Student: The target is alpha-soluble NSF attachment protein from Mesangiospermae.

Target sequence: MGDHLARAEDFESKAVKKLSGWGLFGSKFEDAADLFDKAANSFKLSKSWDRAGAVYVKLANCHLKVIQL

Starting nanobody, numbered sequentially rather than by an antibody scheme: QVQLVESGGGLVQAGGSLRLSCAVSGRGFNDYYMGWFRQAPGKEREFVAGIAPITGKTYVADSAKGRFTISRDNAKNSVYLQMDSLKPEDTALYYCAAVMVVLLGDAEDPRSWQYWGQGTQVTVSS

Modelled complex:
Amino acid sequence: MGDHLARAEDFESKAVKKLSGWGLFGSKFEDAADLFDKAANSFKLSKSWDRAGAVYVKLANCHLKVIQL
Amino acid sequence: QVQLVESGGGLVQAGGSLRLSCAVSGRGFNDYYMGWFRQAPGKEREFVAGIAPITGKTYVADSAKGRFTISRDNAKNSVYLQMDSLKPEDTALYYCAAVMVVLLGDAEDPRSWQYWGQGTQVTVSS
């Protein structure tokens, strides 16, 4: 239970770190989307439904950026 | 939601220094790019500097390079703009701004930013 929450937070942090730059290129958003997906799955395993939902919104925005770029 | 409150503005002589602060309330400070814009009377809002979440990578407008430094303190949910070697043309209302990391477009475009403070006045006398 606690392992899933800690893992989810780690995946989410790594996703944000992947995006943390000033360049706009599709590969960073693709990489971040993969990490957000893992974060959302881990939040669900920890029954953190609100946090999983918030991460899915971030994931959706990453996909939109990939399409736009 | 995110609320931003600037402070630290004032009157300073040319060549002097000021440090602006931006207190950020709300959730997820580490999810946001933070930035400073300024607006002089009769001019459009102009990008000054920005700082990325987590990595702390900065992006500074040409007019401010070498003189202004942006920093963030994640423990205090705060952003700072250290302004050195101030010139009269730096006189403006300075705004703190925020945008979620997944939403940033052109950083220099004010329309790319979600949340804004009320601004703090900086006046540089000759």
């Amino acid at each position: 239970m606690g392992d899933h929450l800690a893992r989810a937070e780690d995946f989410e942090s790594k996703a944000v770190k992947k995006l943390s730059g000033w360049g706009l290129f599709g590969s960073k958003f693709e990489d971040a989307a993969d990490l957000f997906d893992k974060a959302a799955n881990s939040f669900k395993l920890s029954k953190s439904w609100d946090r999983a939902g918030a991460v899915y919104v971030k994931l959706a925005n990453c996909h939109l950026k990939v399409i736009q770029l | 939601q995110v609320q931003l409150v600037e402070s630290g503005g004032g009157l300073v002589q040319a060549g002097g220094s000021l440090r602006l602060s931006c207190a950020v309330s709300g959730r997820g400070f580490n999810d946001y790019y933070m930035g400073w814009f300024r607006q002089a009377p009769g001019k459009e809002r102009e990008f000054v500097a920005g700082i990325a979440p987590i990595t702390g990578k900065t992006y500074v407008a040409d007019s401010a390079k070498g003189r202004f430094t942006i920093s963030r303190d994640n423990a205090k949910n705060s952003v700072y703009l250290q302004m050195d070697s101030l010139k009269p043309e730096d006189t403006a209302l300075y705004y703190c701004a925020a945008v979620m990391v997944v939403l940033l477009g052109d950083a220099e475009d004010p329309r790319s930013w979600q949340y804004w403070g009320q601004g703090t006045q900086v006046t540089v006398s000759s």

Tutor: All the structures and outcomes here are computed predictions about the interface, not measurements.

Student: What does A52V do in the nanobody's CDR2, where the alanine rests against target S20?

Tutor: It is expected to hurt badly. The model cannot place this variant on the target with confidence, so the starting design remains the baseline. Valine's branched side chain may need more room than this spot offers.

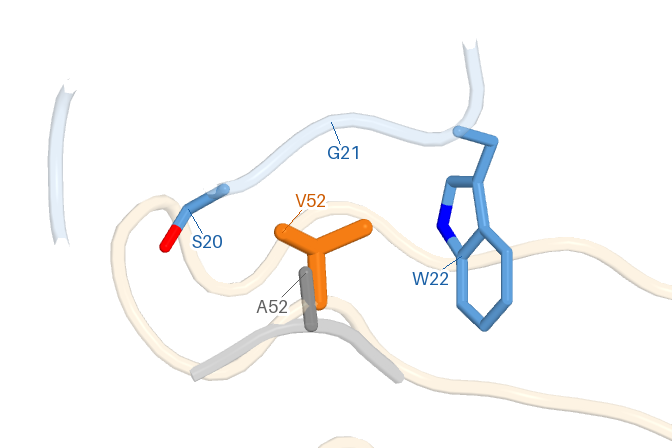
A52V overlaid on the earlier pose near target S20, G21 and W22, with the old side chain gray, the new one orange and target residues blue. These views use one predicted model apiece and draw its polar contacts as dashes; some don't hold up in repeat predictions, and the text doesn't count them.

Student: Also in CDR2, Y59 lies against target W22. What about Y59P?

Tutor: Predicted binding is sharply reduced, and no reliable pose emerges. Proline removes the aromatic ring and a backbone hydrogen-bond donor, so either the W22 contact or the local fold could suffer.

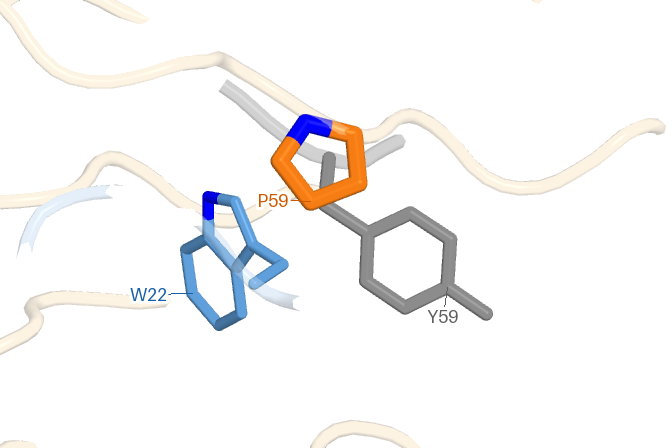
Y59P beside target W22.

Student: G50 in CDR2 only grazes target W22. How does G50A fare?

Tutor: The calculation strongly disfavors it and leaves the pose uncertain. Even a methyl group may crowd the space around the tryptophan.

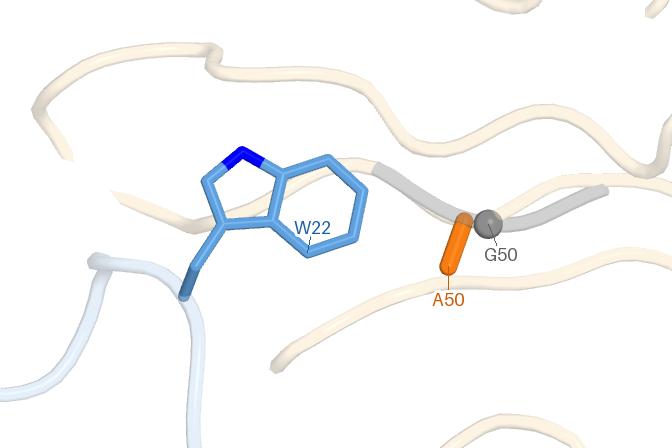
G50A beside target W22.

Student: In CDR1, Y33 hydrogen-bonds to the target backbone at L19 and G21 and leans on G21 and W22. What happens with Y33L?

Tutor: Predicted binding is improved, and this becomes the baseline. Leucine keeps only the W22 contact. Elsewhere, nanobody W113 reaches target W22 and P53 settles against target S20, while P53 and V101 lose target V16. A nonpolar side chain seems to suit the tryptophan's surroundings, even at the price of those hydrogen bonds.

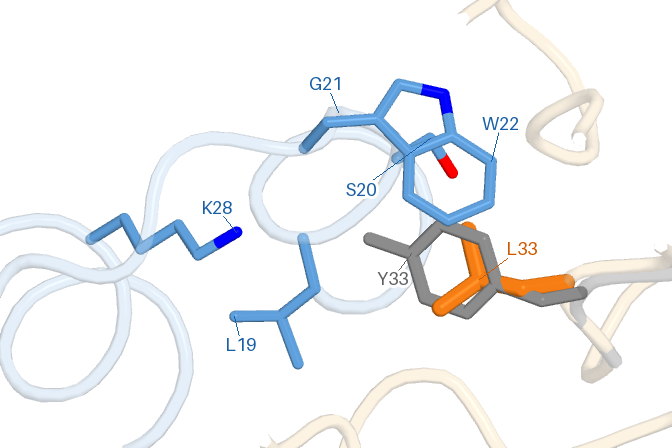
Y33L with target L19, S20, G21, W22 and K28.

Student: What about L33F+D106N+A107P? L33 and CDR3's A107 both touch target W22, while D106 has no lasting contact.

Tutor: The combination is expected to help, and all three swaps join the baseline. F33 spans target S20, G21 and W22, P107 stays against W22, and N106 brushes target L24. Nanobody V101 regains target V16, while T55 loses some contact with target S20. Broader coverage by the ring or a stiffer CDR3 could contribute, but no single swap can take the credit.

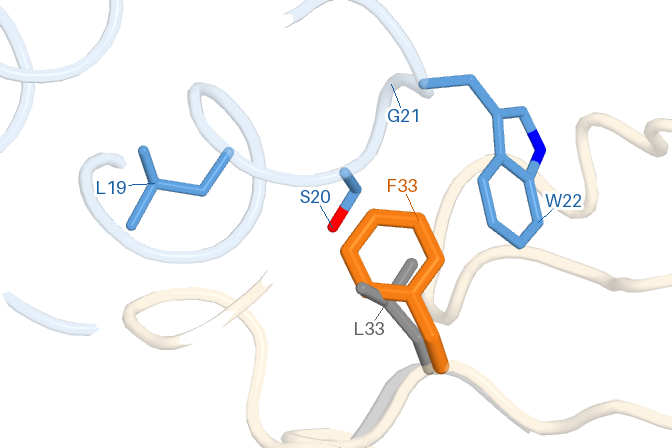
L33F with target L19, S20, G21 and W22.

Student: P53 in CDR2 sits against target S20 and hydrogen-bonds to it through the backbone. What does P53A do?

Tutor: This variant is more likely to bind, by the model, and becomes the baseline. A53 itself has no persistent contact. Nanobody T55 now touches target K17 and hydrogen-bonds to the side chain of S20 instead of its backbone, while L104 loses target L24. Removing proline's constraint may let CDR2 settle more comfortably.

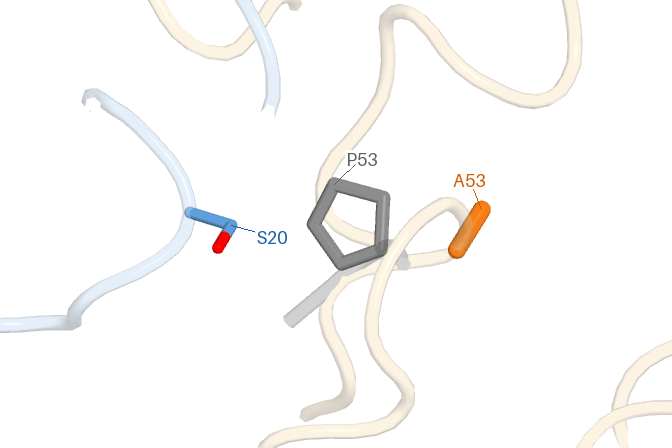
P53A beside target S20.

Student: Consider F33N+A52T+L104S. F33 covers target S20 through W22, A52 touches S20, and CDR3's L104 lies against W22 with a backbone hydrogen bond to target K65.

Tutor: Predicted binding is greatly reduced, so the baseline stays. N33 touches only W22, and S104 keeps the K65 bond but loses W22. T52 reaches S20, G21 and W22, and nanobody A53 gains a backbone bond to S20. Losing nonpolar cover around the tryptophan is a plausible cause, though the swaps cannot be separated.

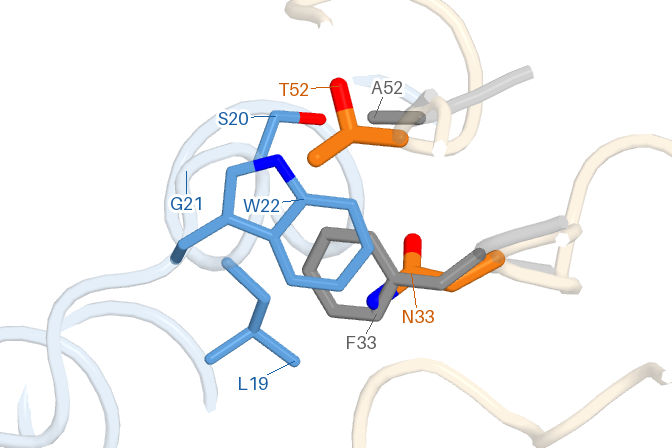
A52T+F33N with target L19, S20, G21 and W22.

Student: G105 in CDR3 makes glancing contact with target L24 and K65. How about G105R?

Tutor: The calculation disfavors it. Arginine has the same faint contacts, so they do not explain the loss. Positive charge near K65 might be unwelcome.

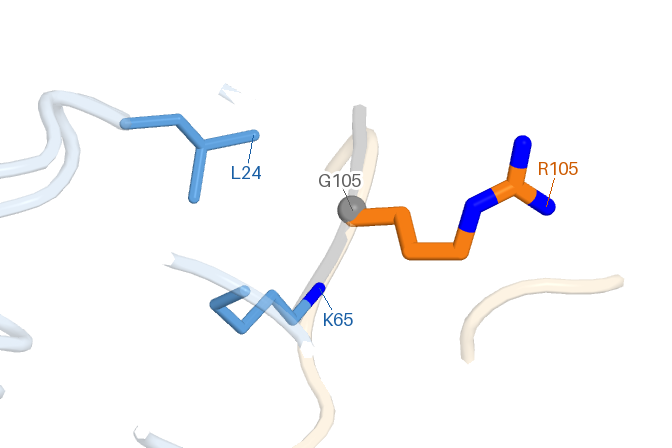
G105R with target L24 and K65.

Student: And G105P, replacing that same lightly touching glycine?

Tutor: That is expected to hurt a great deal. Proline makes no consistent contact, nanobody L104 loses target W22, and T55 loses its hydrogen bond and close fit with target S20, although I54 picks up target S13. A restricted backbone here may bend CDR3 and shift the whole nanobody.

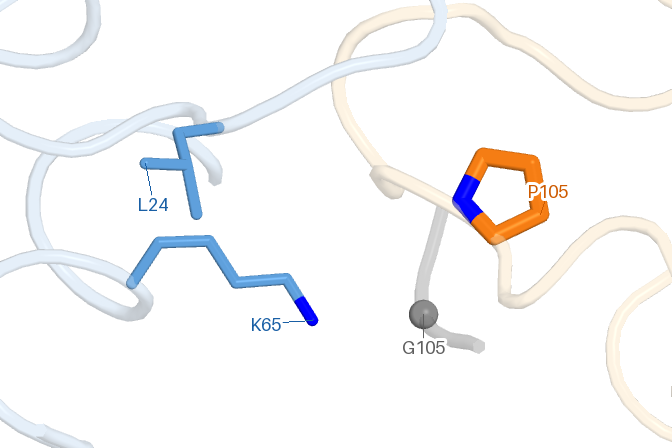
G105P with target L24 and K65.

Student: What of F33Y+A52S+L103Y? F33 lies across target S20 through W22, A52 meets S20, and CDR3's L103 rests on target N61.

Tutor: By the model, this variant is far less likely to bind, and it has no trustworthy pose. Every swap adds a hydroxyl to a nonpolar contact, which could be costly, but this variant cannot show which matters most.

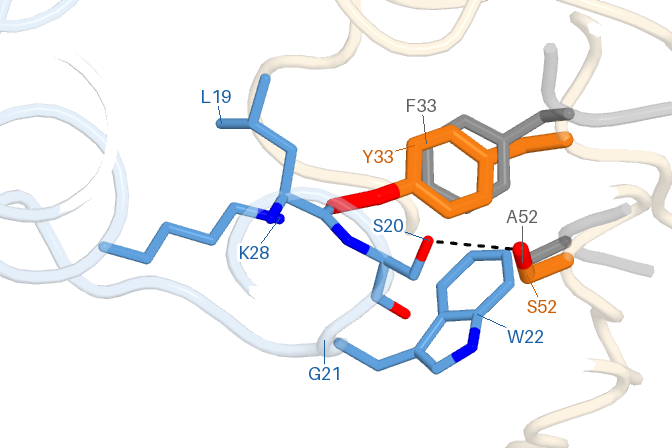
F33Y+A52S with target L19, S20, G21, W22 and K28.

Student: What about F33Y alone, at that ring over target S20, G21 and W22?

Tutor: Predicted binding is reduced, though less than with the triple swap. Tyrosine hydrogen-bonds to the target backbone at L19 and G21 and keeps S20 and W22, but no longer lies snugly against G21. Those bonds may not repay the cost of taking the hydroxyl out of water. This variant isolates a preference for phenylalanine over tyrosine.

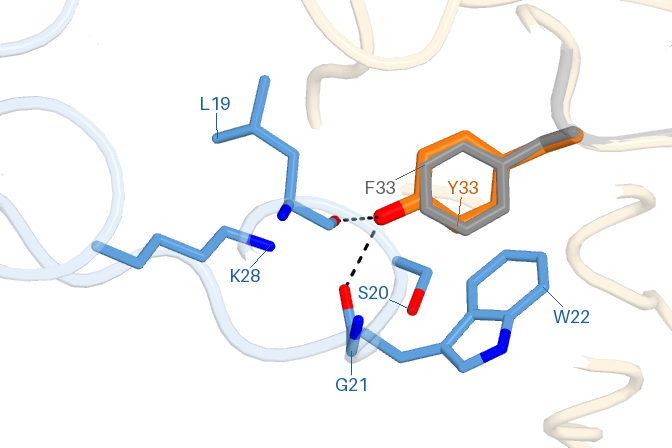
F33Y with target L19, S20, G21, W22 and K28.

Student: L103 rests on target N61. What does L103F bring?

Tutor: It is expected to hurt. Phenylalanine keeps N61 and adds a backbone hydrogen bond to target K65, so the contacts offer no clear reason. The rigid ring may fit the helix surface less well than leucine.

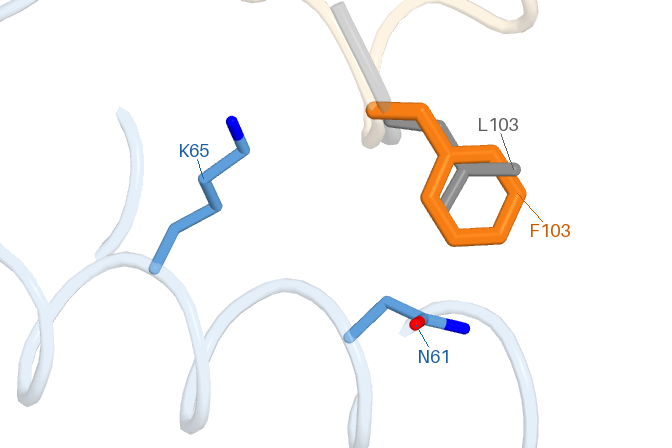
L103F with target N61 and K65.

Student: Back at G105, with its light touch on target L24 and K65, what about G105S?

Tutor: Predicted binding is essentially unchanged, and the baseline keeps glycine. Serine skims the same residues. The position appears to tolerate a small neutral side chain, unlike arginine or proline.

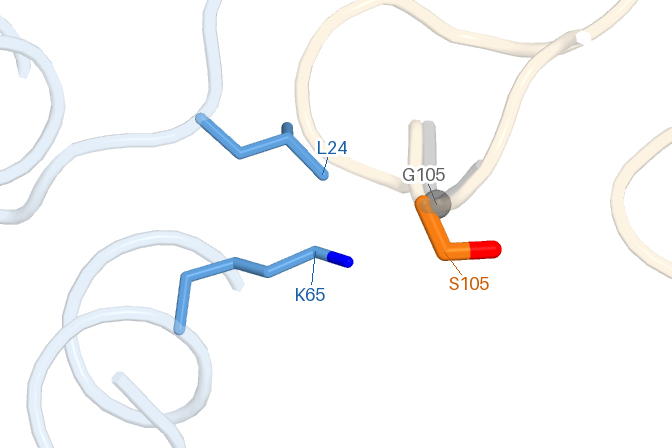
G105S with target L24 and K65.

Student: I54 in CDR2 lies against target V16 and K17. How does I54M compare?

Tutor: The calculation rates them about equally, so isoleucine stays. Methionine holds both contacts, while nanobody T55 moves its hydrogen bond back to the backbone of target S20. Either nonpolar side chain can apparently cover the valine and the carbon stretch of the lysine.

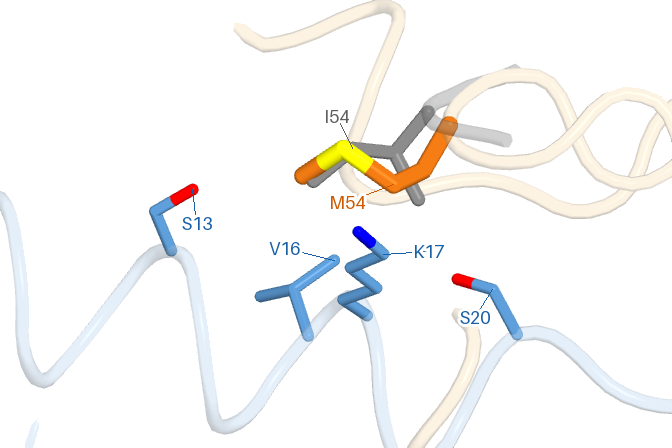
I54M with target S13, V16, K17 and S20.

Student: V102 in CDR3 nestles among target L19, F36, K58 and N61. What happens with V102F?

Tutor: The model finds it less likely to bind. Phenylalanine retains K58 and N61 but loses L19 and F36, and nanobody M100 loses target K58. Nanobody D31 also moves away from the like-charged target E12, evidently without making up the difference. The ring is probably too large to reach the nonpolar residues that valine touches.

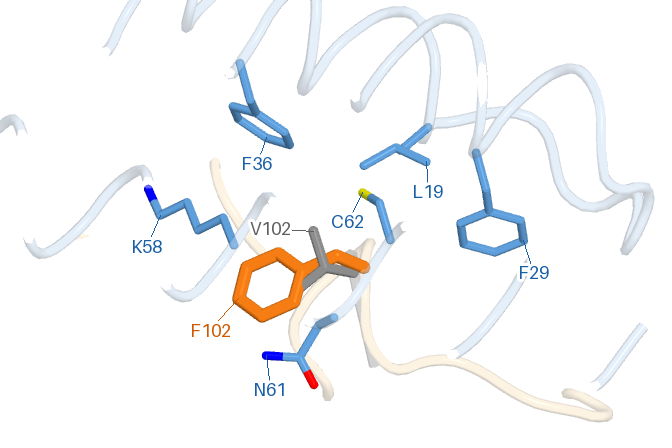
V102F with target L19, F29, F36, K58, N61 and C62.

Student: What does G50D do, where the glycine just skims target W22?

Tutor: Predicted binding falls steeply, with no dependable placement on the target. Since alanine also fares badly here, lack of room is the simplest inference, and burying a charge could add to the cost.

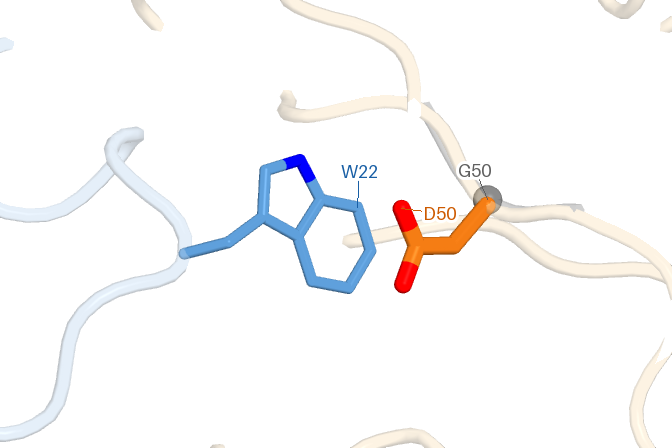
G50D overlaid on the earlier pose beside target W22.

Student: And A52R, replacing the alanine against target S20?

Tutor: It is strongly disfavored by the calculation, which cannot settle on a pose. Valine and arginine differ chemically but both exceed alanine in size, suggesting a tight space. Threonine does get a pose in the earlier combination, but that variant also fares poorly.

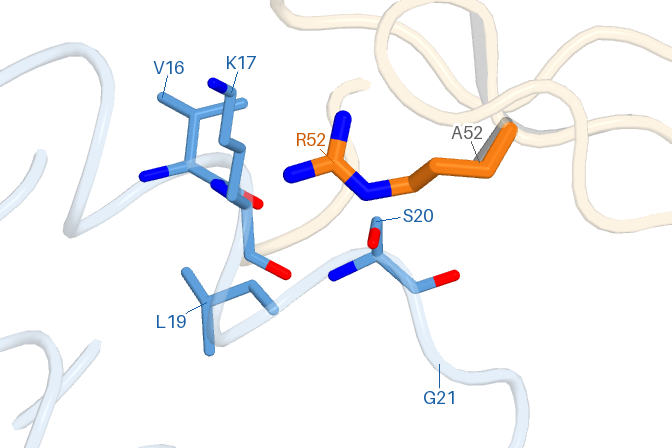
A52R overlaid on the earlier pose near target V16, K17, L19, S20 and G21.

Student: How about F33H, at the ring covering target S20, G21 and W22?

Tutor: Expect it to hurt considerably. Histidine keeps S20 and W22 and hydrogen-bonds to the target's L19 backbone, but loses G21. Nanobody A52 gains W22, A53 gains a backbone bond to S20, and T55 switches its bond to the S20 backbone. As with tyrosine, added hydrogen bonds do not seem to compensate for a more polar ring.

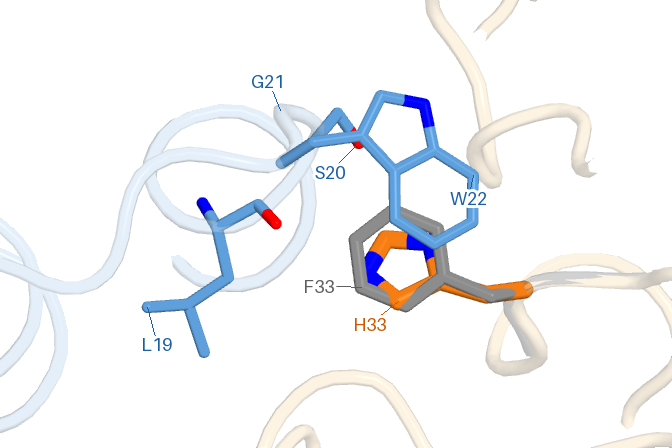
F33H with target L19, S20, G21 and W22.

Student: D31 in CDR1 forms a salt bridge with target K58 but sits near the like-charged target E12. What about D31V?

Tutor: The variant is much less likely to bind, by the model, and its position on the target is unresolved. Valine removes both the repulsion and the salt bridge, so the bridge may matter more, although a change in loop shape is also possible.

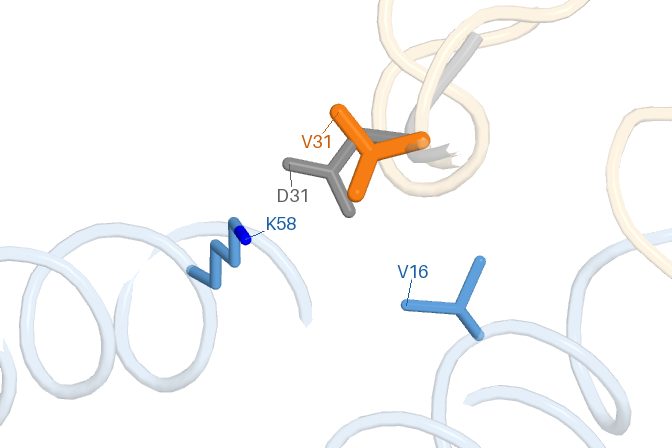
D31V overlaid on the earlier pose near target V16 and K58.

Student: Which design comes out best overall?

Tutor: The one carrying Y33F+P53A+D106N+A107P. Its predicted binding is greatly improved over the start, and its interface is modelled with confidence.

Final sequence: QVQLVESGGGLVQAGGSLRLSCAVSGRGFNDYFMGWFRQAPGKEREFVAGIAAITGKTYVADSAKGRFTISRDNAKNSVYLQMDSLKPEDTALYYCAAVMVVLLGNPEDPRSWQYWGQGTQVTVSS

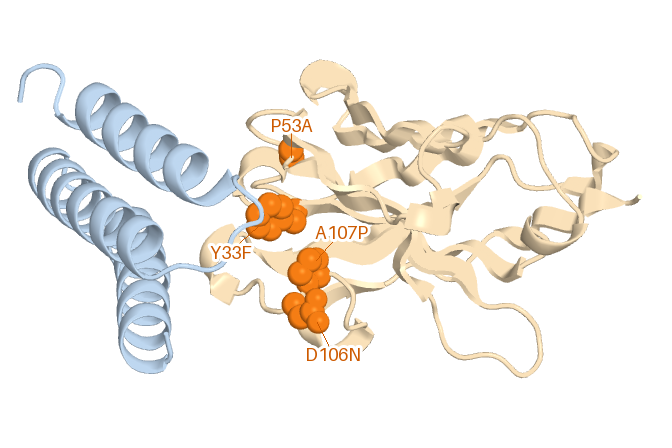
The final complex, with the target pale blue, the nanobody pale orange and side chains that differ from the start as orange spheres.

Student: What does this target want from a binder?

Tutor: The predictions favor nonpolar and aromatic cover around target W22, supplied by nanobody F33, Y59, L104, P107 and W113, with a backbone hydrogen bond from K57. At nanobody position 33 they prefer a nonpolar side chain to tyrosine or histidine, despite the hydrogen bonds those offer. Nearby they favor small residues: glycine at 50, alanine at 52, and alanine over proline at 53.

On the target's helices, they favor isoleucine or methionine at nanobody 54 against target V16 and K17, compact valine at 102 against target L19 and F36, and leucine at 103 against target N61. Nanobody T55, M100 and V101 add contacts, but their preferences are untested. Aspartate at 31 is favored over valine, probably for its salt bridge with target K58, and position 105 accepts glycine or serine.

The changes the predictions disfavor are extra bulk at nanobody 50 and 52, polar rings at 33, phenylalanine at 102 or 103, proline at 59 or 105, and arginine at 105.